# Shaping a minibinder against CheW

How can a small helical protein hold a surface made of both oily patches and polar groups? The site considered here, on the chemotaxis protein CheW from a Thermotogota bacterium, mixes exposed hydrophobic side chains with charged residues and loop backbone. Covering hydrophobic surface is generally favorable, but a polar group that loses its water needs a new partner.

Target sequence: MWIPQGWLHDTKEGILVNESVELLEFKIGKQSLAFDVDAVEMVIEAPETTVVPGAPDFVRGVINLRGRIVTVIDLAMILELDIGDREPDQVLVLKVDGEEYGIPVHGVDEVFTIETSDIETPVSRSEKYVNKVKGIIKREDRLILYLDVNKILNIGEKEG

Starting binder, 87 residues: SREELLKAILQAIRDRFRDYSRRLEKPSELSLPTIGMLREIFVSFVDAFVEQPGVTEEQKAEALRLKAEFEKKYEKAMKEKLAELAQ

The predicted pose of the binder on its target:
Amino acid sequence: MWIPQGWLHDTKEGILVNESVELLEFKIGKQSLAFDVDAVEMVIEAPETTVVPGAPDFVRGVINLRGRIVTVIDLAMILELDIGDREPDQVLVLKVDGEEYGIPVHGVDEVFTIETSDIETPVSRSEKYVNKVKGIIKREDRLILYLDVNKILNIGEKEG
Amino acid sequence: SREELLKAILQAIRDRFRDYSRRLEKPSELSLPTIGMLREIFVSFVDAFVEQPGVTEEQKAEALRLKAEFEKKYEKAMKEKLAELAQ
């Protein structure tokens, strides 16, 4: 059915296939965000980042994580988020296709499970931010941006 | 029935219009990508709805009126947000 998940809840259970996803919520500035928990390896205190000359602006640099060099991606820059005056003091370490990436964040909240029918998604994804965001999850006091980790990391796509 | 499905979808459009419009009244509480995502979700759903076989002219007219109203609220919210970020 062409109707996005989360827009229509049908009491006839067989019309929409409800799947659940397990997500890790985190914050950058005042924005709540989430990744699939499967992409998350660990959360660490933000170590000193070594700047890599010539890297794209959204690459903050690299860190040494127990002898491994991990690229640190400035997600706030990619999503044009206001981080305020406080620097992120944690790094969310992602592992995707055997590669590790660090995401500076202001806080990591809880893992939660949600039915995909409760995620509000566009029918098409044509805008810049929409391509990197799978949908919006509503909570009483906030909107959580459910992110597409592969689109954020630009894995498997040729940059134009 | 298809008629009942289209009525339910139009009701979902009305409900989401009210909810998203309320949130756009306080753009300082939203990030730029959040404001953009609200628009893309709402507008893309209306655009898909009006193209569906069986949508009446009355239903189409209402959905398009809500879309036009929403675009104005979005433009106002975005202007306010960008002015805030420029300070």

All structures and binding outcomes here come from computation, and none is measured. The binder meets CheW mainly through its first two helices and the loop between them. Each variant is built on, and compared with, the best design so far, called the template.

## The second helix and its neighbors

Carrying L32M, the binder forms a predicted interaction with the target that matches the template's. Binder Leu32, at the start of the second helix, only grazes CheW Glu80, and methionine does the same. Elsewhere, binder Arg16 loses its salt bridge to CheW Glu120 at no evident net cost. The template is unchanged.

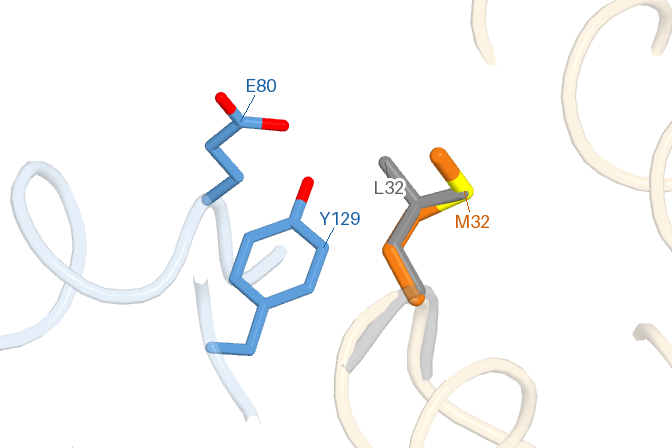
L32M near CheW Glu80 and Tyr129, with the old side chain gray, the new one orange and target residues blue. The close-ups each come from a single predicted structure, whose polar contacts are dashed; the description keeps to bonds found in a majority of the models.

Introduced together, T34V and F45M are a predicted improvement for binding. Binder Thr34 donates or accepts a hydrogen bond with CheW Gln31 and touches Leu143; valine, similar in size but nonpolar, rests against the target's Leu145 instead. Further along the helix, binder Phe45 contacts CheW Trp2, Ile3, Pro4, Trp7 and Val123, whereas methionine just reaches Val123. Binder Ile9 also gains contact with CheW Trp7. Valine may suit its leucine neighbor, but neither substitution can be credited alone. Both enter the template.

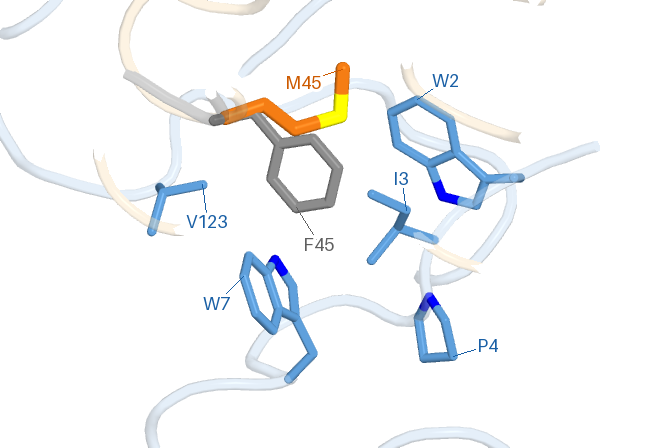
F45M with CheW Trp2, Ile3, Pro4, Trp7 and Val123.

For the Y20W and L30K variant, the computed verdict is strongly detrimental. In the template, binder Tyr20 on the first helix lies against CheW Glu120 and hydrogen-bonds to it, while Leu30 in the connecting loop brushes the target's Leu143. One substitution enlarges a ring and the other puts a charge in place of a hydrophobic group. The variant cannot be placed reliably on CheW, so no new contacts can help assign blame, and it is dropped.

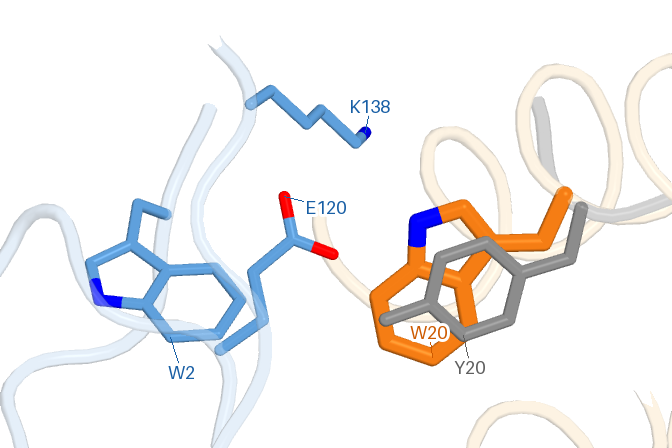
Y20W, laid onto the earlier design's pose, with CheW Trp2, Glu120 and Lys138.

After G36H, predicted binding to the target improves. Binder Gly36, in the second helix, has no stable contact with CheW. Histidine reaches the target's Tyr129, lying against it and forming a hydrogen bond. A polar ring is a natural partner for tyrosine, and replacing glycine may also steady the helix. This substitution acts alone, so the gain belongs to it, and His36 joins the template.

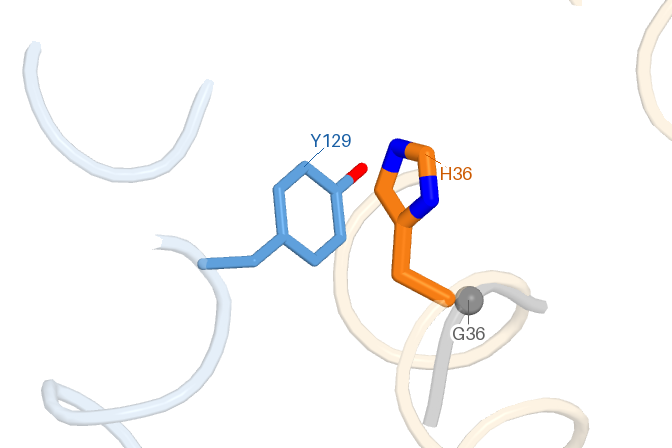
G36H beside CheW Tyr129.

## The first helix and the flanks of the site

With R23D and L38I, the binder's predicted interaction is weaker than the template's. Binder Arg23 touches CheW Leu143 but sits near the like charge of Lys138. Aspartate makes a salt bridge with that lysine, yet gives up the leucine contact, and binder Asp19 loses its own bridge to the same lysine. At binder position 38, leucine skims CheW Ile136, and isoleucine skims both Ile136 and Leu143. The new ion pair may merely replace an old one at the expense of nonpolar contact. The pair is rejected.

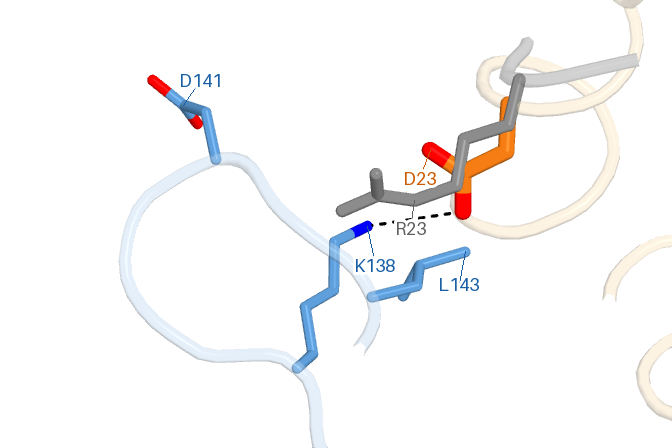
R23D with CheW Lys138, Asp141 and Leu143.

The combination of S31P and A48S is a large predicted setback. Binder Ser31, in the loop, hydrogen-bonds to CheW Gln31; proline touches Gln31 and Leu81 but has no hydroxyl to offer. Binder Ala48, late in the second helix, sits against the target's Leu8 and Val123, and serine keeps only Val123. A lost hydrogen bond, a stiffened loop or a hydroxyl in oily surroundings could each be responsible. Neither substitution is kept.

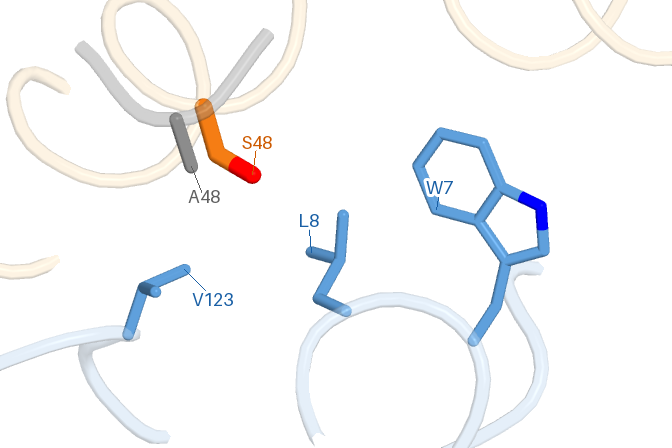
A48S with CheW Trp7, Leu8 and Val123.

The verdict on I9V with Y20W is that they are inconsequential for predicted binding. Binder Ile9 contacts CheW Trp7, and valine contacts both Trp7 and Leu8. Tryptophan at binder position 20 still lies against the target's Glu120, although tyrosine's hydrogen bond is gone. That bond therefore seems dispensable here, and suspicion for the earlier Y20W and L30K result shifts toward L30K, though the two backgrounds differ. The template stays.

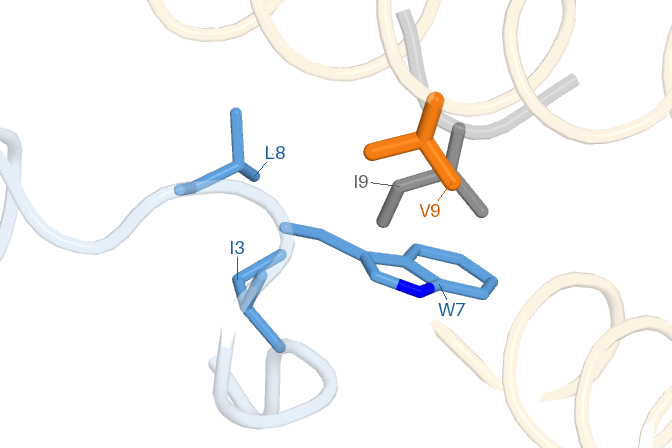
I9V with CheW Ile3, Trp7 and Leu8.

Following Y20L, predicted binding falls sharply. Leucine removes both the ring and the hydroxyl that binder Tyr20 presents to CheW Glu120, and the model finds no trustworthy arrangement for the complex. Since tryptophan can be tolerated without the hydrogen bond, the likely requirement is a broad aromatic side chain. Tyr20 is retained.

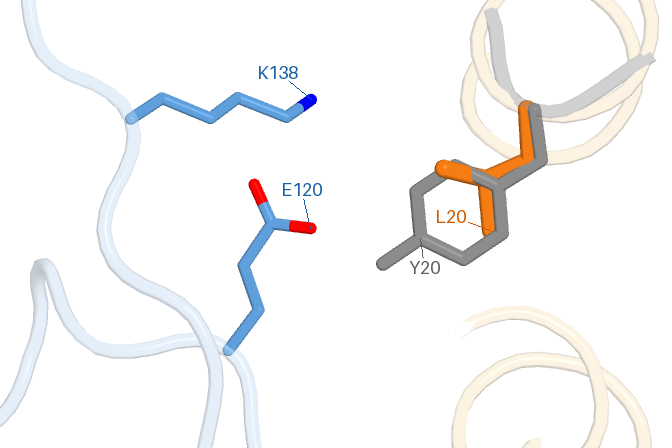
Y20L, superimposed on the earlier design's pose, with CheW Glu120 and Lys138.

## Around the target's Val123 and the edges of the interface

Carrying D15Q and S44A, the binder forms a much weaker predicted interaction than the template does. Binder Asp15, on the first helix, hydrogen-bonds to the backbone of CheW Met1, while glutamine finds no lasting partner. Binder Ser44, on the second helix, touches CheW Val123 and hydrogen-bonds to its backbone; alanine only rests against Pro122. Binder Ala48 also loses its contact with that valine. Two backbone hydrogen bonds vanish together, plausibly explaining the loss, but their shares cannot be separated. The variant is discarded.

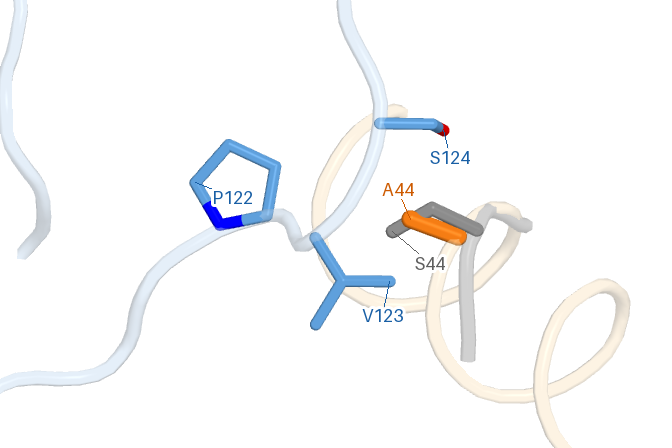
S44A with CheW Pro122, Val123 and Ser124.

Introduced into this binder, A48I is a major predicted setback. The methyl group of binder Ala48 already meets CheW Leu8 and Val123, and with isoleucine no dependable binding geometry emerges. A bulky, branched side chain probably does not fit, however well its hydrophobicity matches its neighbors. Alanine stays.

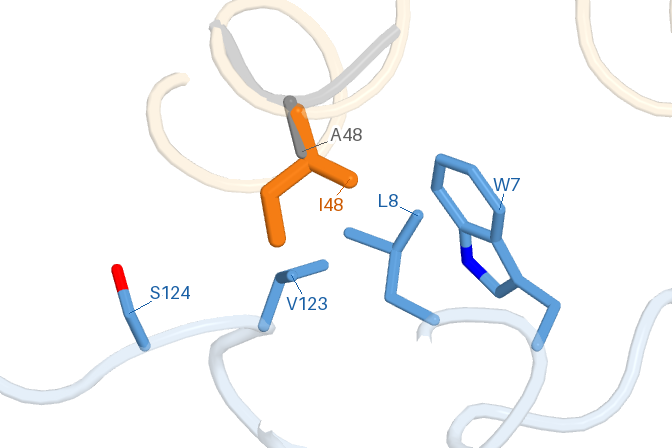
A48I, placed on the earlier design's pose, with CheW Trp7, Leu8, Val123 and Ser124.

The L32V and Q52R variant is judged neutral for predicted binding. Valine at binder position 32 keeps leucine's glancing contact with CheW Glu80 and adds another with Tyr129. Binder Gln52, just past the second helix, lies against the target's Trp7 and Leu8, whereas arginine only grazes Trp7. Both positions appear peripheral, and neither substitution is adopted.

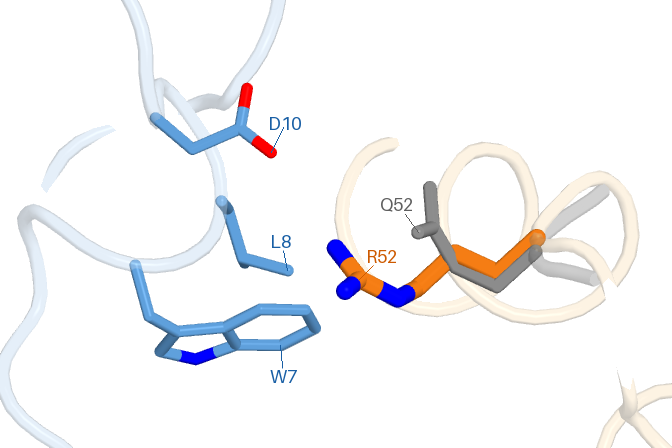
Q52R with CheW Trp7, Leu8 and Asp10.

After L30A and L32R, predicted binding is greatly reduced. Alanine loses the light contact of binder Leu30 with CheW Leu143. Arginine at binder position 32 grazes the target's Glu80 and Tyr129 without forming a salt bridge. Distant contacts with CheW Ile3 and Leu8 also disappear. The small local changes do not explain so large an effect. Both variants that replace Leu30 fare badly, suggesting that it supports the binder's loop, but neither isolates it. The template stands.

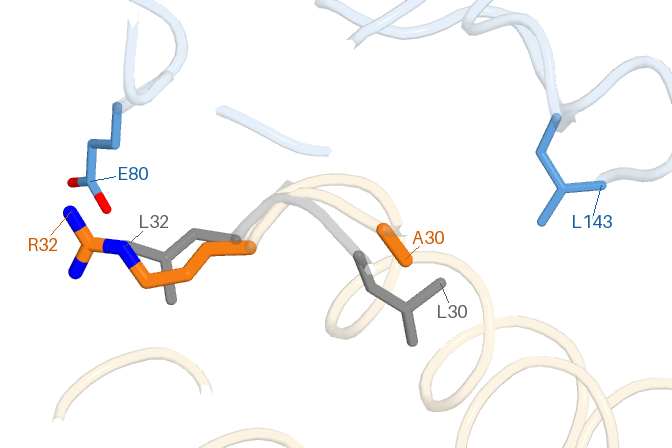
L32R and L30A with CheW Glu80 and Leu143.

With Q52E, the binder's predicted interaction matches that of the template. Glutamate keeps binder Gln52's contact with CheW Trp7 and loses the one with Leu8. Position 52 has now accepted either charge, as expected of a fairly exposed residue. Glutamine remains.

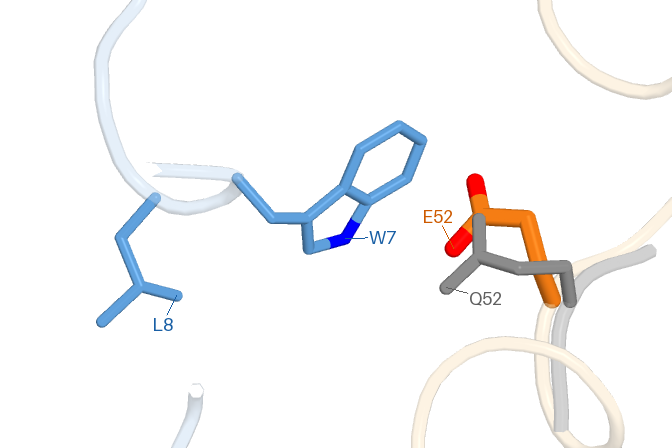
Q52E with CheW Trp7 and Leu8.

## The target's N-terminal segment and central patch

Together, R23Y and M45N are an improvement for predicted binding. Tyrosine preserves binder Arg23's contact with CheW Leu143 while removing the positive charge near Lys138. Binder Met45 only skims the target's Trp7 and Val123; asparagine nestles among Trp2, Pro4, Trp7 and Val123 and hydrogen-bonds to the backbone of Thr121. A polar side chain can suit an oily pocket when a backbone partner is waiting there.

The binder also shifts on the target. Its Arg2 and Leu5 now meet CheW Met1, its Ile9 moves from the target's Trp7 to Trp2, and its Asp19 loses the salt bridge to CheW Lys138. The gain may come from either substitution or from this rearrangement, and both pass into the template.

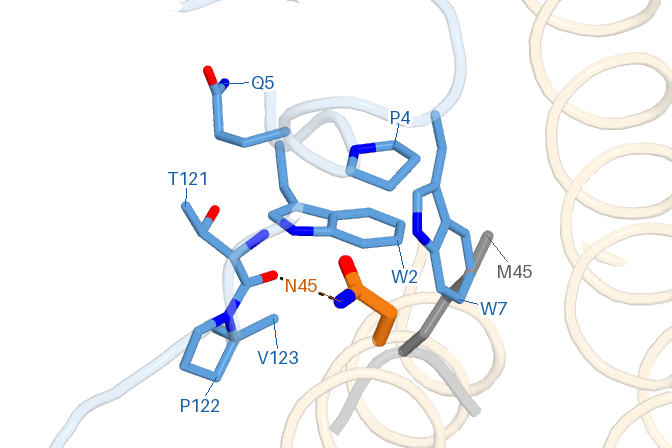
M45N with CheW Trp2, Pro4, Gln5, Trp7, Thr121, Pro122 and Val123.

For Y23I with F49Y, the computed verdict is no meaningful change. Isoleucine touches CheW Leu143 just as binder Tyr23 does, and tyrosine at binder position 49 keeps phenylalanine's contact with the target's Trp2. Position 23 apparently needs no ring to cover the leucine. The template is left as it is.

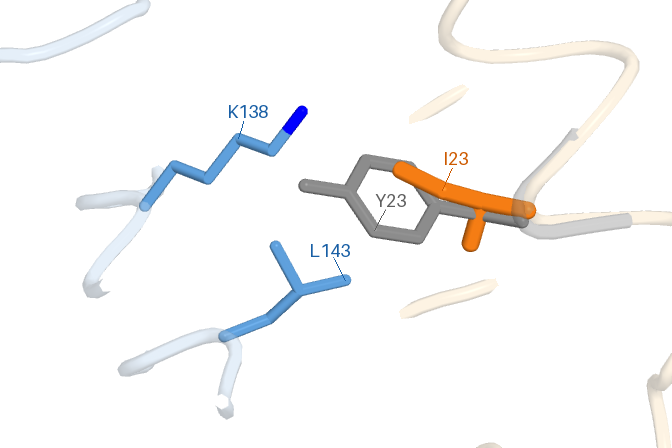
Y23I with CheW Lys138 and Leu143.

After I41A and F49M, predicted binding is reduced. Binder Ile41, in the middle of the second helix, contacts CheW Trp7, Glu120, Thr121, Pro122 and Ile136, and alanine reaches only Pro122. Methionine at binder position 49 still touches the target's Trp2. A gap left at position 41 is the likelier cause, although no variant tests it alone. Neither substitution is carried forward.

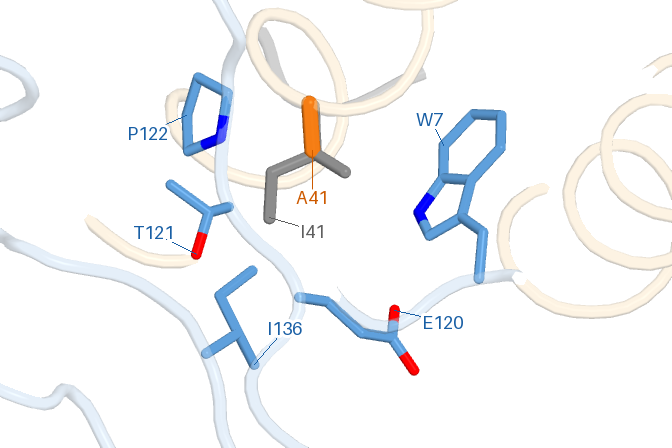
I41A with CheW Trp7, Glu120, Thr121, Pro122 and Ile136.

## What CheW asks of a binder

The best design overall differs from the start by R23Y, T34V, G36H and F45N, the last by way of methionine. It is predicted to bind far better than the starting binder, with a confidently modelled interface.

Final sequence: SREELLKAILQAIRDRFRDYSRYLEKPSELSLPVIHMLREIFVSNVDAFVEQPGVTEEQKAEALRLKAEFEKKYEKAMKEKLAELAQ

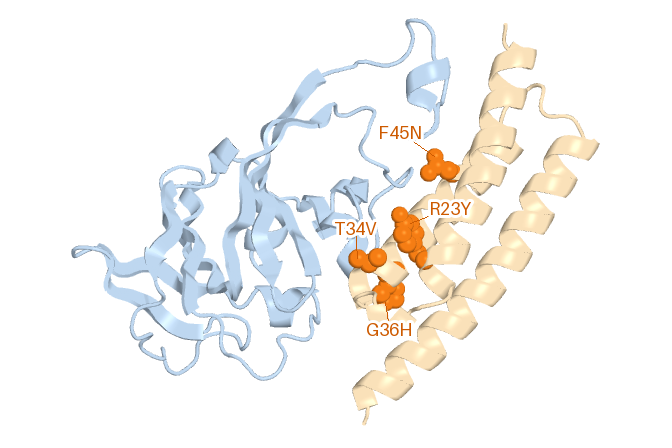
The whole final complex, with CheW pale blue, the binder pale orange and the side chains that differ from the start shown as orange spheres.

The predictions favor a hydrophobic face on the binder's second helix. Pro33, Val34, Met37 and Ile41 cover a CheW surface that includes Leu145, Val130, Ile136 and Pro122, though position 34 changes only as part of a pair and Pro33 and Met37 are never varied. Polar groups are favored where they have partners: binder His36 beside CheW Tyr129, Ser31 at the target's Gln31, and Ser44 and Asn45 at the backbone of its Val123 and Thr121. Of these, only His36 is tested alone.

The predictions also favor an aromatic residue at binder position 20 against CheW Glu120, an uncharged side chain at 23 that covers the target's Leu143, and a small alanine at 48. Binder positions 32, 49 and 52 allow some variety. The clearest things to avoid are leucine at 20 and bulk at 48. On the evidence of paired substitutions, it is also unwise to shrink Ile41, replace Leu30, or strip away the binder's hydrogen bonds to the target's backbone.